The target is the probable molybdenum cofactor guanylyltransferase of Roseivirga pacifica.

Target sequence: MAKPAGLILMGGKSTRMGTDKAFVKWQGDTFLERAIELTLSACSEFYLSVNAEQFKELSGNYPCIQDNYAETGPMGGILTALEATNKNLIVVAIDMPLMKVELLQQLLNVEEGNVRAYRGSESGFWHPLPSYWPSSSKNHLKRYVEQGEFGLQNFLSKNNATALPISDYQPFRNINSIKEL

Starting minibinder: MKIAGFSLKAAIPLLRILMRMRGLSEEDFEEAKKELKEFMKTEPDAKKDVPKTTKFIQKLVERAERRKKKRQ

The two are predicted to dock like this:
């Protein structure tokens, strides 16, 4: 029973802001430390998904995969990691410090070979992170990105991703500033 | 495609985080740290082979956890 690789998305909109957030402490641990702990609870290894500037800053110390598709948001990082590792992935966001191990484990317990993520039953909206990406999804995701289609919501909706229900939304909260704590 | 691996400078804090998560002591950490330093020094691809190095760190944590349970 081979565990997947973990991919931590380091944030996309502000390079300075994303790197700074990673080293902010929340309840004694940095966002990065919490994300690493979370991913290694379910994964055999982890990588940081980074842009070129972050690669220069972080690659001397941390396992990093530089995103080859920087203009595509999170999908580029996921595709790059699938290409680089040829492994199944659990993908997590750096800015969800309340995320729980059980929710990653539930992604692994699905026996289907599809991409899996959580979906709100009332809203119908996906919460695309955390998510599970089998290595076999690489070519389909690549075609999607190359056709100019973006957005994890749209991909999950159109590609028969397996939806897991959400009973508690608090683990999925993005924490983006100190005032939110 | 650019992929980077571990330095010892990053591997030691990772070991500390994982051991703290399991409730392991500073003594357990210092003992595991010695083994980690030796692994990183002697294993020819430790810095570049992320799965190998991660697996070794996790084995150190698991071994320390088993020793703790036997002491209890």
């Amino acid at each position: 029973m081979a565990k997947p690789a973990g991919l931590i998305l380091m944030g996309g909109k502000s390079t300075r802001m994303g790197t700074d957030k990673a080293f902010v402490k929340w309840q004694g641990d940095t966002f990065l430390e919490r994300a690493i702990e979370l991913t290694l609870s379910a994964c055999s290894e982890f990588y940081l998904s980074v842009n070129a500037e972050q690669f220069k800053e972080l690659s001397g110390n941390y396992p990093c995969i530089q995103d080859n598709y920087a203009e595509t948001g999170p999908m580029g990082g996921i595709l790059t990691a699938l290409e680089a590792t040829n492994k199944n992935l659990i993908v997590v966001a750096i800015d969800m410090p309340l995320m729980k191990v059980e929710l990653l484990q539930q992604l692994l317990n699905v026996e289907e070979g599809n991409v899996r993520a959580y979906r709100g039953s009332e809203s119908g909206f996906w919460h695309p992170l955390p998510s599970y990406w089998p290595s076999s999804s690489k070519n389909h995701l690549k075609r999607y990105v190359e056709q100019g289609e973006f957005g994890l919501q749209n991909f999950l909706s159109k590609n028969n991703a397996t939806a897991l229900p959400i009973s508690d939304y608090q683990p999925f909260r993005n924490i983006n500033s100190i005032k939110e704590l | 495609m650019k992929i980077a691996g571990f330095s010892l400078k990053a591997a030691i804090p990772l070991l500390r985080i994982l051991m703290r998560m399991r409730g392991l002591s500073e003594e357990d950490f210092e003992e595991a740290k010695k083994e980690l330093k030796e692994f990183m020094k002697t294993e020819p691809d430790a810095k570049k082979d992320v799965p190998k190095t991660t697996k070794f760190i996790q084995k150190l944590v698991e071994r320390a956890e088993r020793r703790k349970k036997k002491r209890q």

All structures and binding effects described here are predicted by computation; none has been measured in a laboratory.

## Design 1: I3V and P51G

The binder substitutions I3V and P51G are together predicted to be helpful. In the binder's strand, I3 rests against target I65 and A84, while the shorter valine keeps only I65. In helix 3, P51 lies against target E45, whereas glycine merely grazes S44 and E45. Reduced contact does not explain the gain, and neither substitution can be credited alone. Both are carried forward into the baseline, the best design so far.

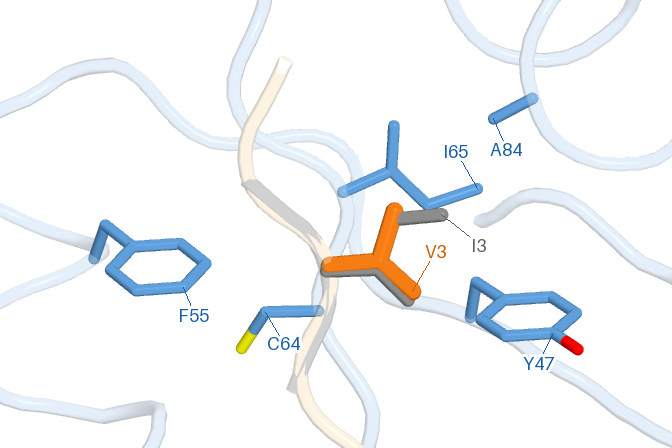
I3V near target Y47, F55, C64, I65 and A84, with the old side chain in gray, the new one in orange and target residues in blue. These views use one predicted model apiece and draw its polar contacts as dashes; the discussion ignores those that don't recur across predictions.

## Design 2: S7T

S7T, in the loop after the strand, is predicted to be harmless but brings no gain. Serine forms a hydrogen bond to the backbone of target G60, which threonine only brushes. Elsewhere, binder M21 gains contact with target D29, and binder L14 loses target L40. The hydrogen bond may be dispensable, or its loss may be offset. The baseline keeps serine.

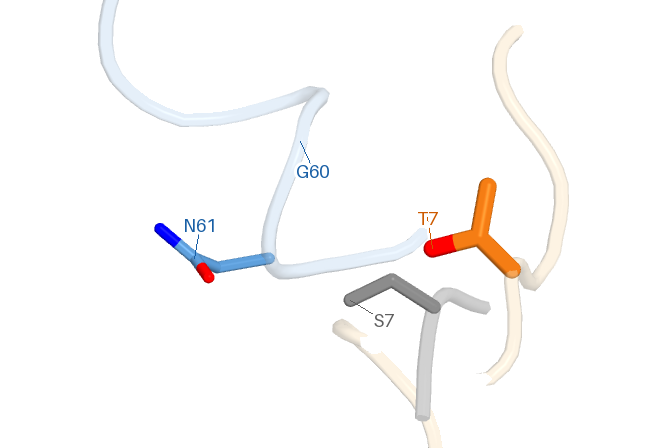
S7T beside target G60 and N61.

## Design 3: V50M

With V50M in helix 3, the design is inferior to the baseline by the score. Both side chains sit against target Y47 and P63, and binder L18 gains contact with target E37, so the contacts offer no clear cause. Possibly the flexible methionine costs more to hold in place than the compact valine, without reaching a new partner. Valine stays.

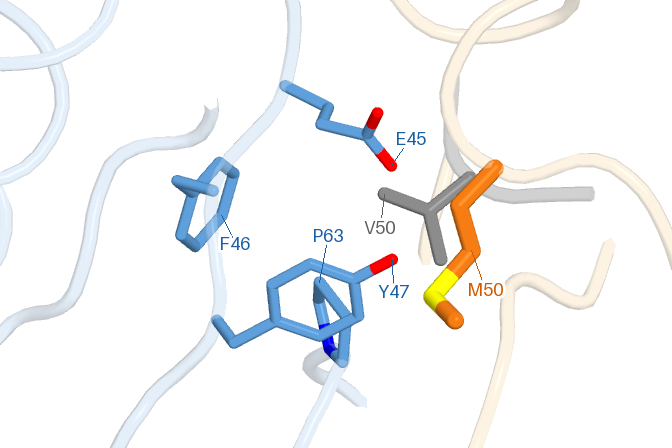
V50M with target E45, F46, Y47 and P63.

## Design 4: G51A

The predicted effect of G51A is neutral. The added methyl group in helix 3 settles against target E45, which glycine hardly reaches. Binder V50 also meets E45 and binder M21 adds target D29 and E33, while binder L14 parts from target L40. Closer packing around E45 brings no net advantage here, and the baseline is unchanged.

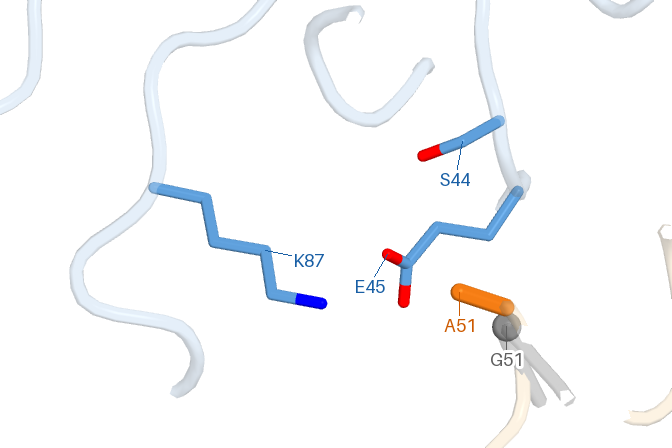
G51A near target S44, E45 and K87.

## Design 5: L18G

L18G, in helix 1, is predicted to be very harmful. In the baseline, leucine makes only glancing contact with target L40, yet with glycine the binder cannot be placed reliably on the target, so its new contacts are unknown. Glycine removes a hydrophobic side chain and tends to loosen helices, which suggests that L18 helps maintain the binding surface. Leucine is retained.

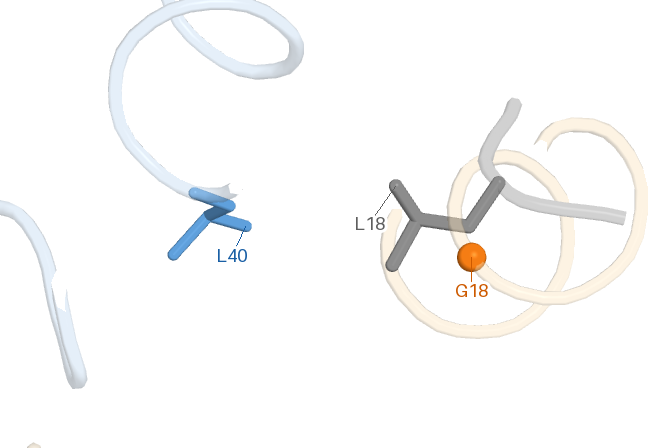
L18G and target L40.

## Design 6: G5V

G5V, just past the strand, has a negative predicted effect. The loop glycine lightly touches target S59, Y62 and P63, whereas valine finds no lasting partner. Binder L14 also loses target L40, although binder M21 gains target D29 and E33. The loop may need a backbone shape or a close approach that a branched side chain hinders. The substitution is dropped.

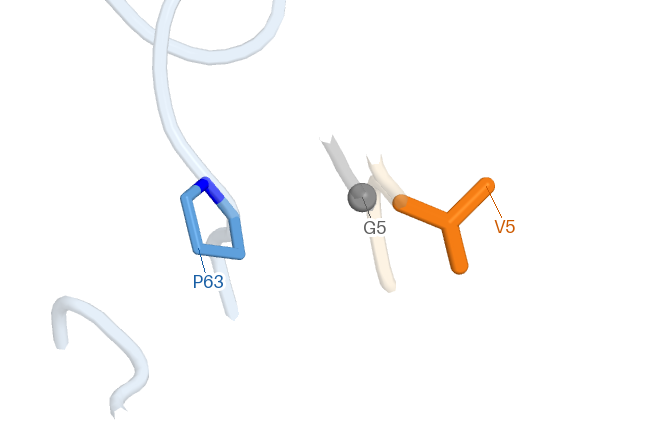
G5V next to target P63.

## Design 7: G5A

G5A places a smaller side chain at the same position and is also inferior by the score. Like valine, alanine gives up glycine's light contacts without forming a stable one, and binder L14 again leaves target L40. Since even a methyl group is unfavorable, the loop probably depends on glycine's backbone freedom or minimal size. G5 remains.

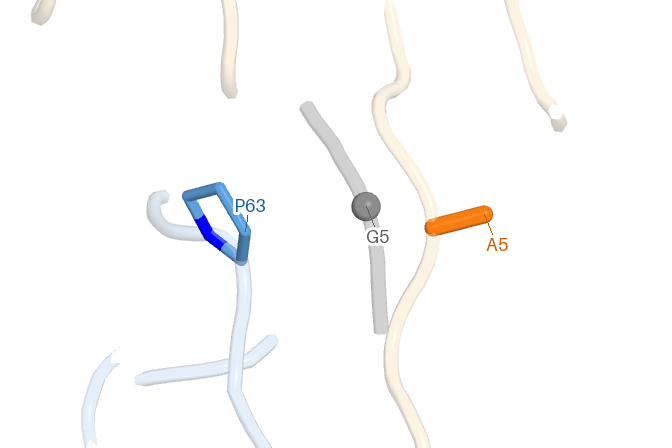
G5A next to target P63.

## Design 8: L18R

The helix 1 substitution L18R is predicted to be harmful. Where leucine just reaches target L40, arginine lies against it and adds a salt bridge to target E37. These added contacts do not account for the result. An exposed salt bridge often gains little over contact with water, and arginine, like glycine, may fail to supply leucine's hydrophobic support. The baseline stands.

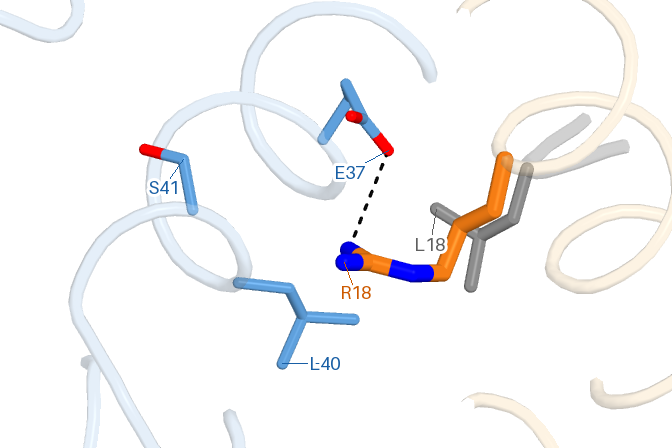
L18R with target E37, L40 and S41.

## Design 9: M21Y

M21Y, farther along helix 1, makes the design superior by the score. Methionine contacts target E37. Tyrosine preserves that contact, extends across target D29 and forms a hydrogen bond to it. A broad ring tipped with a hydrogen-bond donor plausibly suits this acidic patch, offering both a packing surface and a partner for a carboxylate. Y21 joins the baseline.

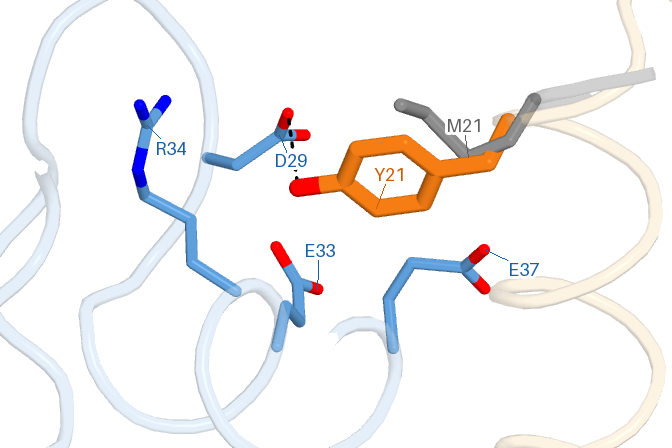
M21Y among target D29, E33, R34 and E37.

## Design 10: S7N and T54A

Combining S7N in the loop with T54A in helix 3 has a strongly negative predicted effect. Asparagine retains serine's hydrogen bond to the backbone of target G60. T54 spans target L40, S44 and E45, but alanine reaches only E45. Binder L18 meanwhile gains target E37. The lost threonine packing is the more visible explanation, although the paired change leaves the responsibility unassigned. Neither substitution is kept.

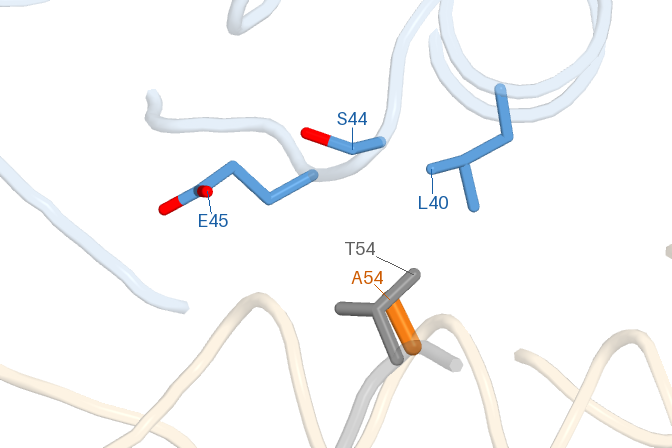
T54A with target L40, S44 and E45.

## Design 11: I17Y

By the score, I17Y in helix 1 is far inferior to the baseline. Isoleucine rests on target E33, while tyrosine lies against D29 instead. Binder Y21 loses its hydrogen bond to D29, binder R20 its salt bridge to E33, and binder L18 its contact with target L40. A new contact between binder F6 and target F46 does not compensate. The larger ring appears to disturb its neighbors along the helix, and I17 stays.

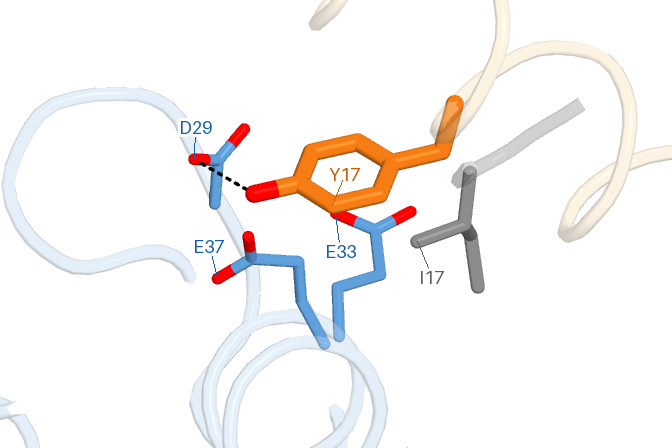
I17Y near target D29, E33 and E37.

## Design 12: K9Q and L18F

K9Q and L18F, both in helix 1, are jointly predicted to be very harmful. Lysine skims target G60 and N61, and glutamine only N61. Phenylalanine keeps leucine's contact with target L40 and adds E37, while binder A10 gains target Y62. The contacts leave the large decline unexplained. It is consistent with a specific preference for leucine at position 18, but K9Q may contribute. Both are discarded.

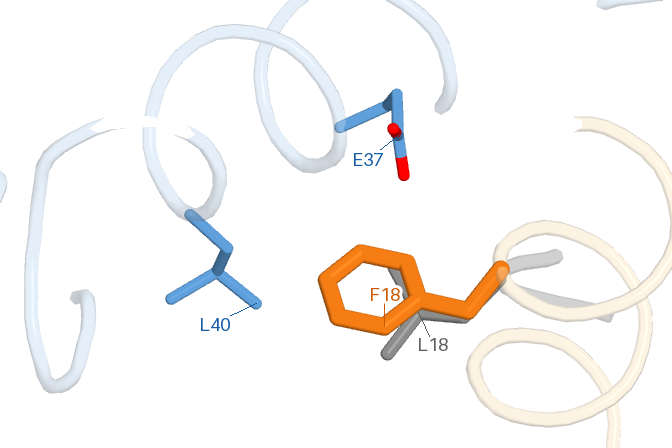
L18F beside target E37 and L40.

## Design 13: P13L

For P13L in helix 1, the predicted effect is strongly positive. Proline has no persistent contact with the target, whereas leucine lies against target Y62, and binder K9 now forms a hydrogen bond to target N61. Leucine offers a nonpolar surface to the aromatic ring and supplies the backbone amide hydrogen that proline lacks. Better packing and a more regular helix may therefore both contribute. L13 enters the baseline.

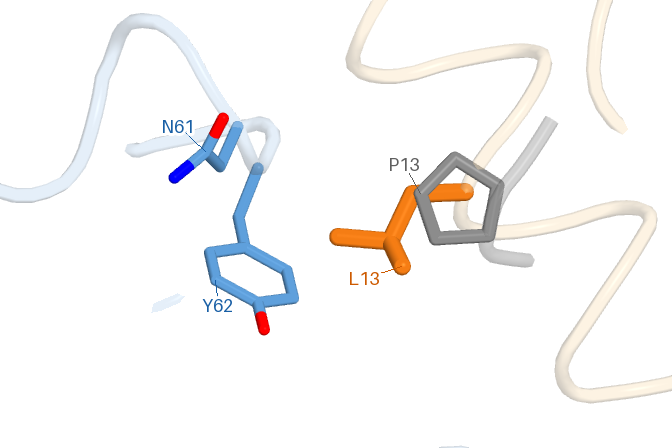
P13L with target N61 and Y62.

## Design 14: K2R and S7R

K2R in the strand and S7R in the loop leave the design about level with the baseline by the score. R2 reproduces lysine's packing against target F55 and Q66 and its backbone hydrogen bond with Q66, as befits a conservative exchange. R7 replaces the hydrogen bond to target G60 with simple packing, and binder Q58 gains a hydrogen bond to the backbone of target L40. The serine bond again seems replaceable, but neither arginine is adopted.

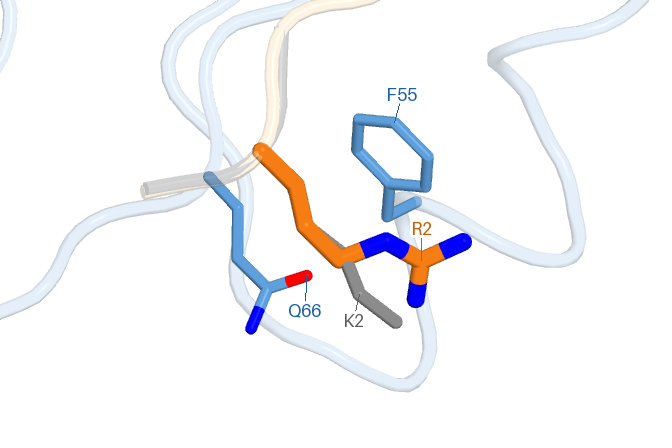
K2R beside target F55 and Q66.

## Design 15: Y21M and G51P

Restoring two starting residues through Y21M and G51P is predicted to be harmless, with no benefit. Methionine lacks tyrosine's hydrogen bond to target D29, but still covers D29, E33 and E37 and adds R34. Proline regains firm contact with target E45. Binder Q58 bonds to the backbone of target L40, while binder L18, V50 and T54 lose target L40, P63 and E45, respectively. The substitutions may offset each other, or tyrosine may matter less once L13 is present. The baseline keeps Y21 and G51.

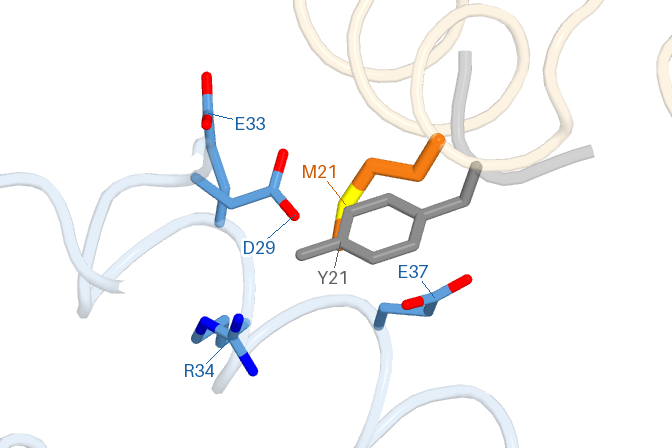
Y21M among target D29, E33, R34 and E37.

## What the predictions favor

The best design overall is design 13, which carries I3V, P13L, M21Y and P51G. It is far superior to the start by the score, and its interface is modelled with confidence.

Final sequence: MKVAGFSLKAAILLLRILMRYRGLSEEDFEEAKKELKEFMKTEPDAKKDVGKTTKFIQKLVERAERRKKKRQ

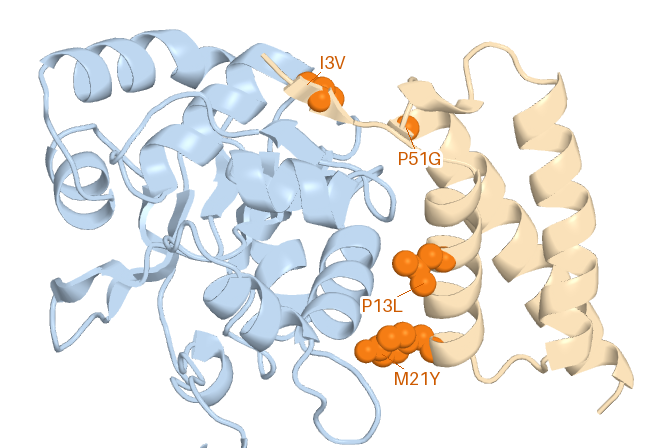
The whole final complex, with the target in pale blue, the binder in pale orange and side chains that differ from the start as orange spheres.

The predictions favor a short binder strand whose backbone pairs with target Q66 and C64 through K2 and A4, with a nonpolar side chain at position 3 against target I65. The following loop does best with glycine at position 5 and lays F6 against target P63. Position 7 appears more permissive.

Helix 1 carries much of the modelled interface. It favors aliphatic side chains: L13 on target Y62, L14 and L18 on target L40, and I17 on target E33. Beyond these, binder R20 and Y21 offer a positive charge and hydrogen-bond donors to the target's acidic patch around D29, although tyrosine's advantage may depend on context. In helix 3, compact branched residues are favored, with V50 on target Y47 and P63 and, less certainly, T54 across target L40, S44 and E45. Position 51 accepts glycine or alanine.

The predictions argue against alanine or valine at binder position 5, proline at 13, tyrosine at 17, glycine or arginine at 18, and methionine at 50. S7N with T54A and K9Q with L18F are disfavored as pairs. Added contacts alone are a poor guide to predicted binding: this target appears to reward side chains that reach a suitable partner while preserving the binder's shape and the interactions of their neighbors.